Client: My target is a phage tail protein, possibly just one domain of it.

Its sequence is MELVLDPPRGVAPLRLGMTLDEAVAAVSGWGEPRVLVRGRNSATVSSSPDGVGVQALLEGGPTVTAVELWWPGEGRESSTRVLLDGDDVFATPAVDLFRRAAERGWTVDTSRPEYPVIPGVSLGFTRQTSQEIPRDAEGLPRYVTSVLVGGKDYYDFRYENRG

The starting binder, a 75-residue minibinder, is MSLKSWFNANASRLNKILYFIDLTEEKYEEKLEELEDAFEFFMKEAKNEKEKEEIKKVYAMYLKEFEKVKKEKLN

Co-folded model of the target and the binder:
């Protein structure tokens, strides 16, 4: 199975701007969705096609603002590939992934190295986990442990108020 | 995805948010409450003591991570 990262739109069949009910319906073919509601305006819809974790995030409003994908960890295998421009993000060393992103003309912000971001696209990454996985000399996971697709302005708040 | 992996996903995202936002004590407490709610949710979902212990270990790690970001950004 292949899941294609399509910033700023989403990861098919999930699209940014879906309602909670639409997101639940979109992932129902992958197994039982888990819905976690937080207060009035936040929720997470989760599904795990062939072990890869997929989450639609509703963040302070009635519609999906981001889609985040998680490698299952614990040495588990998955035949699901998560593609960024043809590269499987969970099988490409993070430094190579970021180098290729920079070669495409994207800004890669690694100022918080555990949580690299590509603003204006947008893509976010996690290089931190409680799980045992291959790590580099600095203790960072060799491969990203998650990838997030957000809208073009998803990370703007990080740069606008610091002026 | 195992239960501990799902909890790790939720906890990691909350910890990332703490680093990314303009952190106030009110926002910190809100995220800590979300972490505690997620912990309780996954503890209820756990089928056996092994799964519960795994979730508790993840929780302990992220409580330490939350304290680190609190000290860095609020004090």
């Amino acid at each position: 199975m292949e899941l294609v990262l399509d910033p700023p739109r989403g990861v098919a069949p999930l699209r940014l701007g879906m309602t909670l009910d639409e997101a639940v319906a979109a992932v129902s073919g992958w197994g039982e969705p888990r819905v976690l509601v937080r207060g009035r305006n936040s929720a997470t819809v989760s599904s795990s096609p062939d072990g890869v974790g997929v989450q639609a995030l509703l963040e302070g409003g009635p519609t999906v603002t981001a889609v985040e994908l998680w490698w299952p960890g614990e040495g588990r295998e998955s035949s699901t590939r998560v593609l960024l421009d043809g590269d499987d993000v969970f099988a490409t060393p993070a430094v190579d992934l970021f180098r290729r992103a920079a070669e495409r003309g994207w800004t890669v912000d690694t100022s918080r190295p555990e949580y690299p971001v590509i603003p204006g696209v947008s893509l976010g990454f996690t290089r931190q986990t409680s799980q045992e996985i291959p790590r580099d000399a600095e203790g960072l996971p060799r491969y990203v442990t998650s990838v997030l697709v957000g809208g073009k302005d998803y990370y703007d708040f990080r740069y606008e108020n610091r002026g | 995805m195992s239960l501990k992996s799902w909890f790790n996903a939720n906890a990691s995202r909350l910890n990332k948010i703490l680093y990314f936002i303009d952190l106030t004590e009110e926002k910190y407490e809100e995220k800590l409450e979300e972490l505690e709610d997620a912990f309780e949710f996954f503890m209820k979902e756990a089928k056996n003591e092994k799964e519960k212990e795994e979730i508790k270990k993840v929780y302990a790690m992220y409580l330490k991570e939350f304290e680190k970001v609190k000290k860095e950004k609020l004090n």

What is the site like?

Consultant: It spans the target's strands and loops, including W70 and the stretch from Q128 to Q131, and a helical patch around F157. The binder meets it mainly with helix 1. All structures and binding effects here are inferred by computation, not observed. Each mutant is compared with the reference, the best design so far.

Client: What happens with F20N and Y62R?

Consultant: The modelled interface deteriorates sharply, so the starting design stays the reference. Binder F20, in helix 1, nestles among target Y115, V117, Y155, F157 and R158, whereas the small, polar asparagine keeps only F157. Position 62, in helix 3, is marginal with either side chain. Lost nonpolar contact is a plausible cause, though binder N8 also loses its hydrogen bonds to target S130.

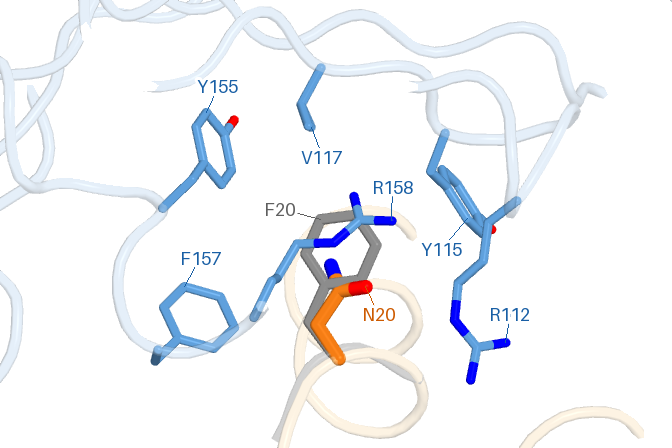
F20N beside target Y115, F157 and R158, with the old side chain gray, the new one orange and target residues blue. These views use one predicted model apiece and draw its polar contacts as dashes; the discussion ignores those that don't recur across predictions.

Client: What about S2A with K16P?

Consultant: This pair is computed to be strongly unfavorable, and no reliable bound arrangement emerges. In the reference, binder S2 hydrogen-bonds to target E74, while K16 forms a salt bridge with target E68 and rests against Y115. Proline removes that charge and probably disrupts helix 1, but its effect cannot be separated from the alanine's.

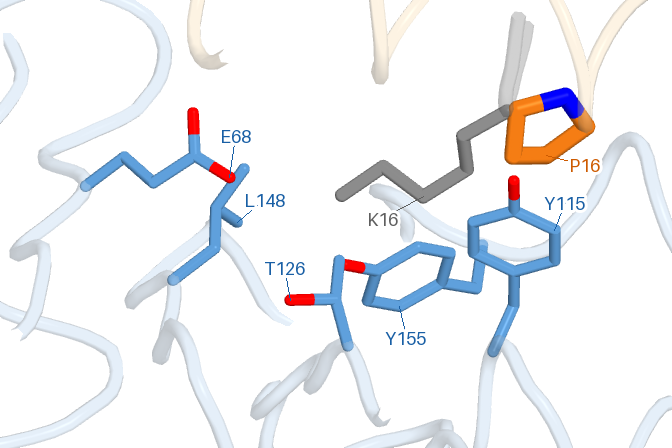
K16P with target E68 and Y115.

Client: And N10D with K16R?

Consultant: The modelled interface improves, and this mutant becomes the reference. Arginine preserves the bridge to target E68 and the contact with Y115. D10, also in helix 1, only grazes the target, though its negative charge may suit the nearby R38. Binder S12 and Y62 gain hydrogen bonds to target Y115 and Q128. Neither change can take the credit alone.

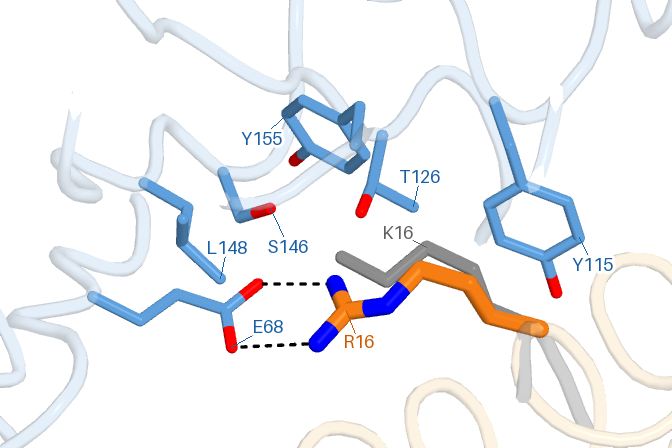
K16R with target E68, Y115 and T126.

Client: How do M1W and K68R fare?

Consultant: Together they are computed to be highly unfavorable and are dropped. Binder M1 lies against target V52, G53 and W70, with its backbone hydrogen-bonded to S48. Tryptophan gives up S48 and V52 for G51 and P72, and binder S5, N8 and S12 lose hydrogen bonds. Binder position 68 has no lasting contact either way, so I suspect the rigid ring fits poorly where the flexible methionine sits.

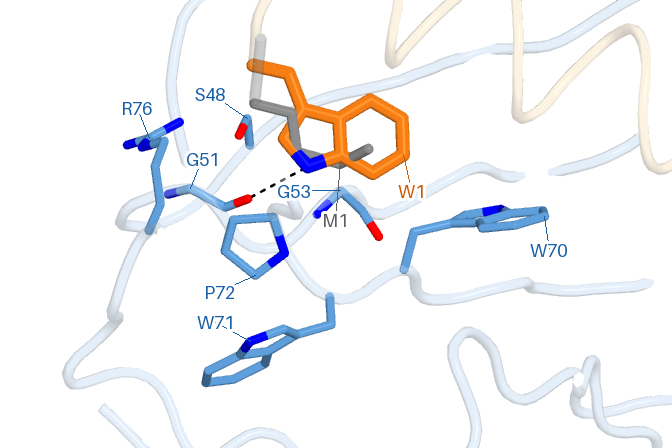
M1W among target S48, G51, G53, W70 and P72.

Client: What do K4S and Y62S do?

Consultant: The modelled interface is essentially unchanged, so the reference stands. In helix 1, S4 replaces lysine's salt bridge to target E74 with a hydrogen bond. S62 loses tyrosine's hold on target Q128. Neither original contact seems essential.

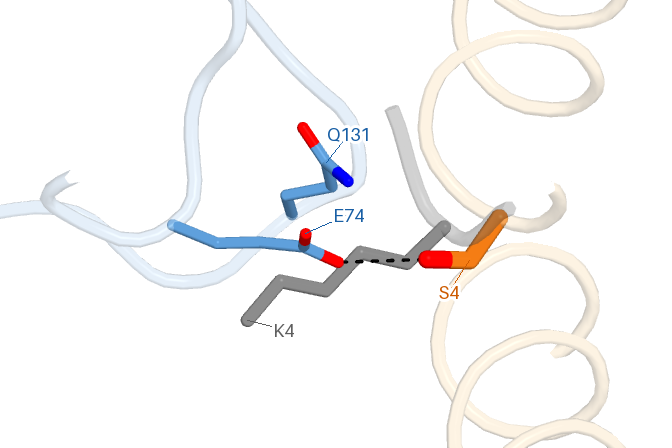
K4S near target E74 and Q131.

Client: Suppose the changes are R16K and M61F?

Consultant: They are computed to be neutral and are not kept. Lysine holds target E68 and Y115 as arginine does, suggesting that either long, positive side chain serves. In helix 3, phenylalanine covers the same target residues as methionine: Q128, T129 and S130.

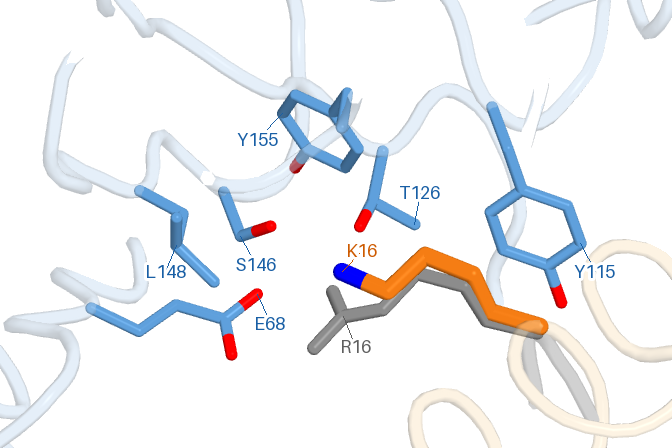
R16K with target E68 and Y115.

Client: What comes of N8D and M61Y?

Consultant: The pair is computed to be favorable and becomes the reference. In helix 1, N8 bonds only to the backbone of target S130, while aspartate also hydrogen-bonds to the T129, S130 and Q131 side chains. Y61 adds a bond to the target's T129 backbone, which phenylalanine, lacking a hydroxyl, does not make. Both changes plausibly suit this polar loop, but their shares are unresolved.

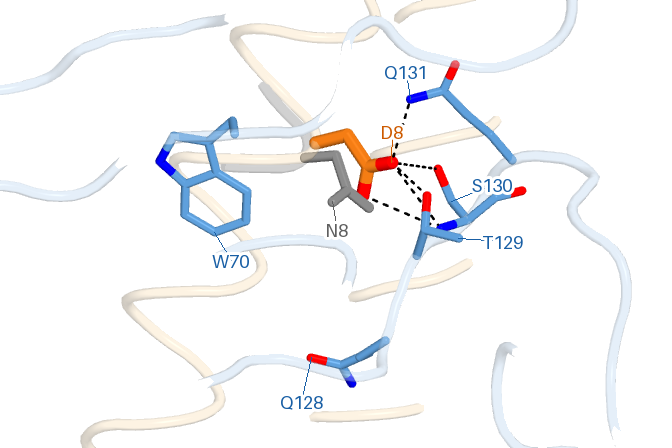
N8D beside target T129, S130 and Q131.

Client: How about E65R and E72D?

Consultant: The modelled interface holds level, and the reference stays. In helix 3, R65 trades a hydrogen bond to target Q128 for one to Y115 and a salt bridge with E114. The shorter D72 loses the bridge to target R112. Gain and loss may cancel, or both may matter little.

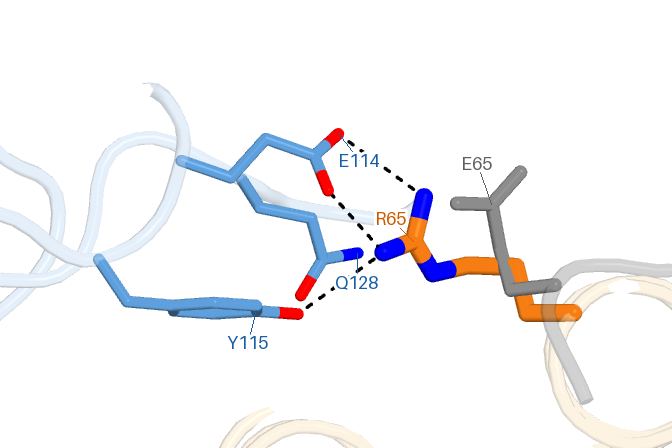
E65R with target E114, Y115 and Q128.

Client: What is the effect of M1L and F42L?

Consultant: The modelled interface deteriorates greatly, so both are discarded. The branched leucine at position 1 touches only target S48, losing V52, G53, W70 and the backbone hydrogen bond. Binder W6 also comes away from target S46 and S47. F42, in helix 2, merely brushes target R34 in the reference, so losing methionine is the likelier cause.

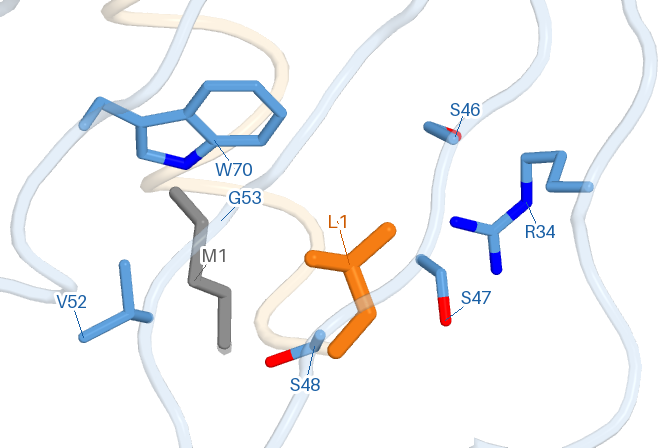
M1L near target S48, V52, G53 and W70.

Client: And Y19E with E45W?

Consultant: These are computed to make little difference and are not adopted. In helix 1, glutamate keeps tyrosine's contacts with target R112 and Y115 and forms a salt bridge with R112, but it also approaches the like-charged E114, which may offset that. In helix 2, W45 only skims target R34, where E45 has no stable contact.

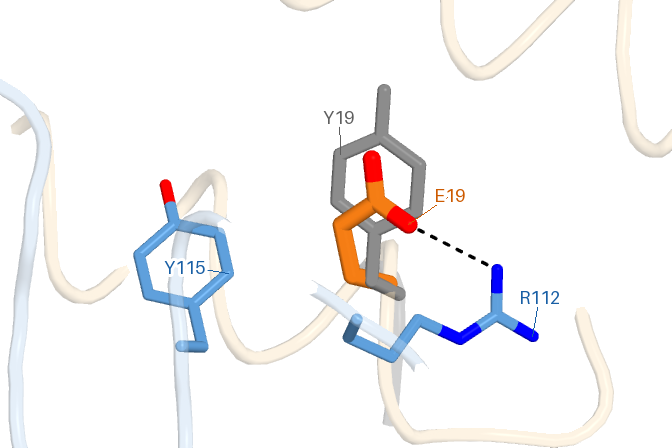
Y19E with target R112 and Y115.

Client: What about Y19K with Y62W?

Consultant: The modelled interface neither improves nor deteriorates, leaving the reference in place. K19 pairs with target E114 and still leans on Y115, while binder E72 loses its bridge to target R112. W62 touches target Q128 just as tyrosine does. With opposite target charges close by, position 19 appears to accept either sign.

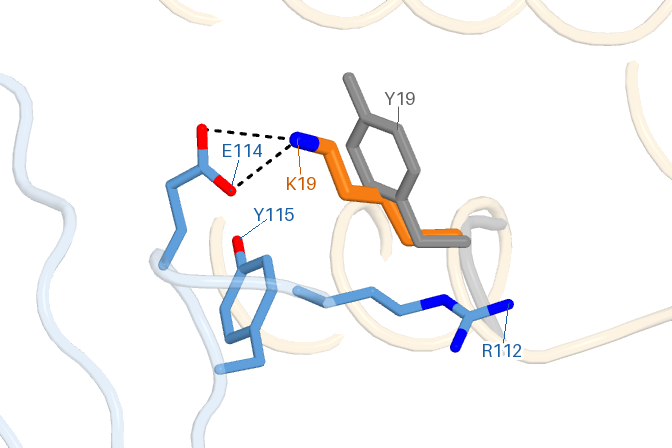
Y19K with target R112, E114 and Y115.

Client: How do D8E and E34M turn out?

Consultant: They are computed to be about neutral, so neither is retained. The longer E8 keeps the hydrogen bonds to target T129, S130 and Q131, suggesting that the carboxylate matters more than its reach. Binder position 34, in helix 2, goes from a faint contact with target R38 to none.

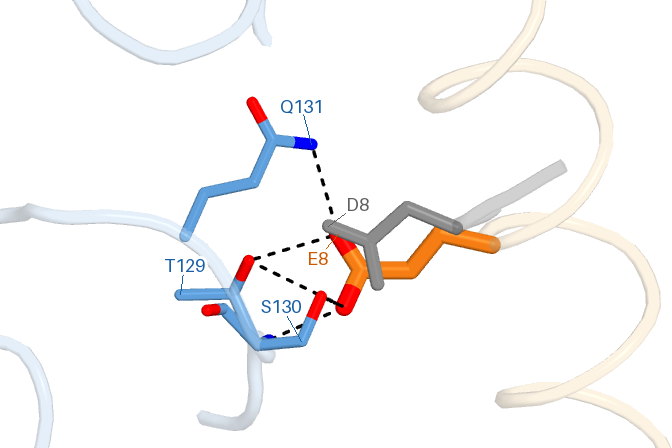
D8E with target T129, S130 and Q131.

Client: What follows from S12N and Y62N?

Consultant: No real shift shows in the modelled interface, and the reference is kept. N12, in helix 1, stays against target W70 and reaches T126, exchanging serine's hydrogen bond to Q128 for a backbone bond to Y115. N62 leaves target Q128 and scarcely reaches S130. Either small polar residue seems to fit at 12.

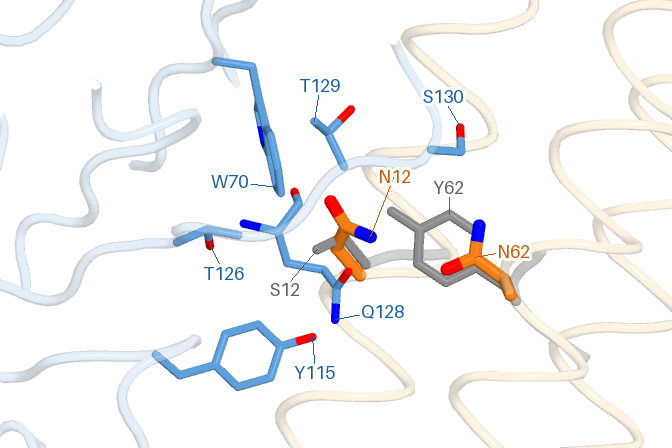
S12N and Y62N with target W70, Y115, T126, Q128 and S130.

Client: What do you expect from A9Y and E72M?

Consultant: The combination is computed to be unfavorable and is set aside. Binder A9, in helix 1, sits against target W70. Tyrosine adds hydrogen bonds to W70 and Q55, but binder W6 and R13 both lose their contacts with target Q55. M72 gives up the bridge to target R112, a loss tolerated in earlier mutants, so crowding at position 9 is my inference.

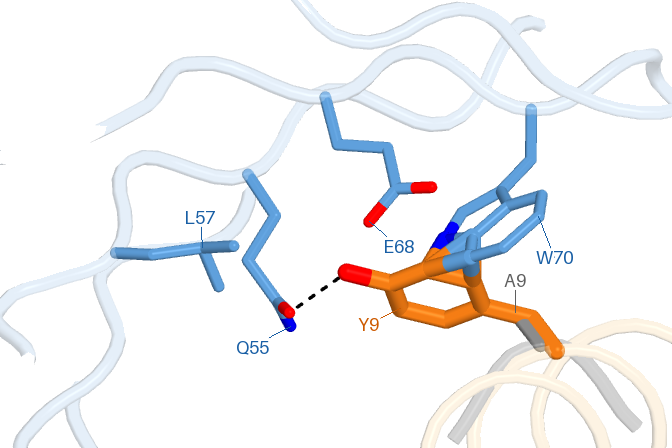
A9Y among target Q55, L57, E68 and W70.

Client: And K4L with E72Q?

Consultant: The modelled interface stays much the same, as does my choice of reference. L4 rests on target Q131 instead of pairing with E74, and Q72 no longer holds target R112. Both salt bridges look dispensable, perhaps because water competes well for charges at the interface's edge.

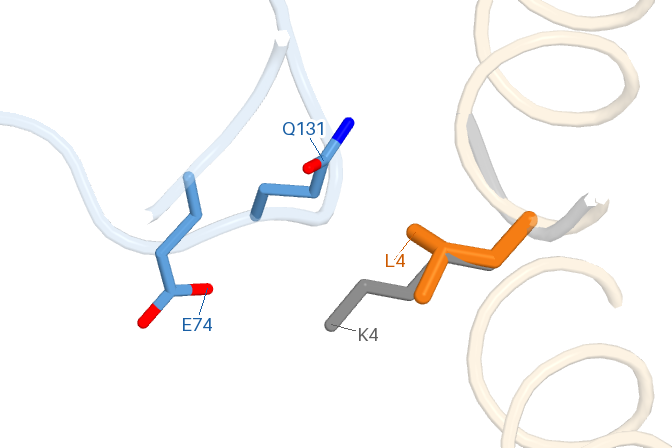
K4L near target E74 and Q131.

Client: Where do F20H and Y62L lead?

Consultant: Their effect is computed to be negligible, and they are not carried forward. Histidine loses target Y115, V117 and Y155, but stays against F157 and R158 and hydrogen-bonds to R158. That ring and new bond may compensate for the smaller footprint. L62 slips off target Q128, again at no apparent cost.

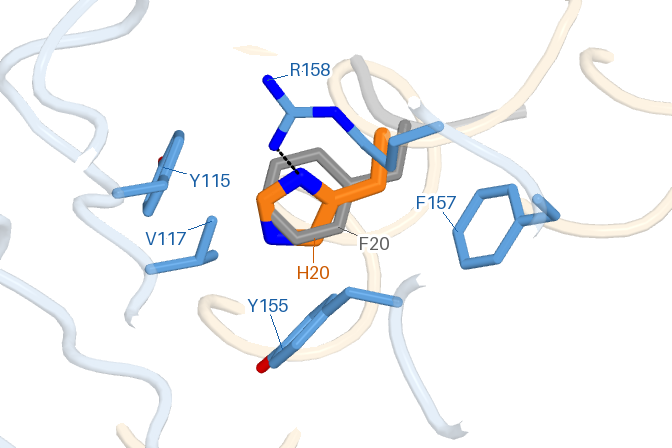
F20H with target Y115, Y155, F157 and R158.

Client: What about F20A with Y61M?

Consultant: Here the modelled interface deteriorates, and the reference remains. Alanine, like asparagine at position 20, keeps only target F157. Methionine at 61 loses the hydrogen bond to the target's T129 backbone. Either loss could be responsible, though the result fits a preference for a ring at 20.

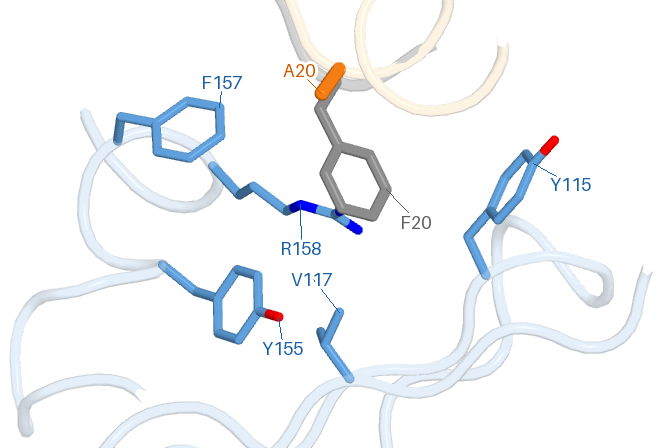
F20A with target Y115, V117, Y155, F157 and R158.

Client: Which design is best overall?

Consultant: The one carrying N8D, N10D, K16R and M61Y. Its interface is confidently predicted and is computed to be far more favorable than the starting one.

Its sequence is MSLKSWFDADASRLNRILYFIDLTEEKYEEKLEELEDAFEFFMKEAKNEKEKEEIKKVYAYYLKEFEKVKKEKLN

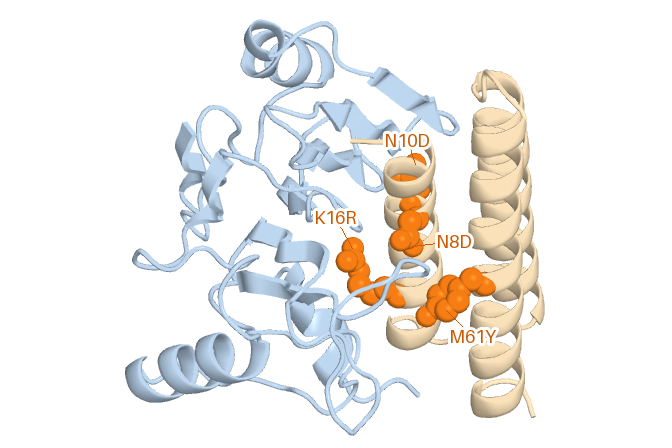
The final complex, with the target pale blue, the binder pale orange and side chains that differ from the start as orange spheres.

Client: So what does this target want from a binder?

Consultant: The predictions favor a helix held at both ends, with methionine at binder position 1 against target V52, G53 and W70, and a ring, phenylalanine or histidine, at 20 against target F157 and R158. Between them, they favor a carboxylate at 8 for the target's T129 to Q131 loop, small residues at 9 and 12 beside target W70, and arginine or lysine at 16 for target E68. Tyrosine at 61 and aspartate at 10 belong to favorable pairs. Binder W6 and R13 contact the target's strands around Q55, but no mutant tests them.

Binder positions 4, 19, 62 and 72 look permissive. Since every change comes paired with another, the cautions are inferences: avoid tryptophan or leucine at 1, a bulky ring at 9, proline at 16, and alanine or asparagine at 20.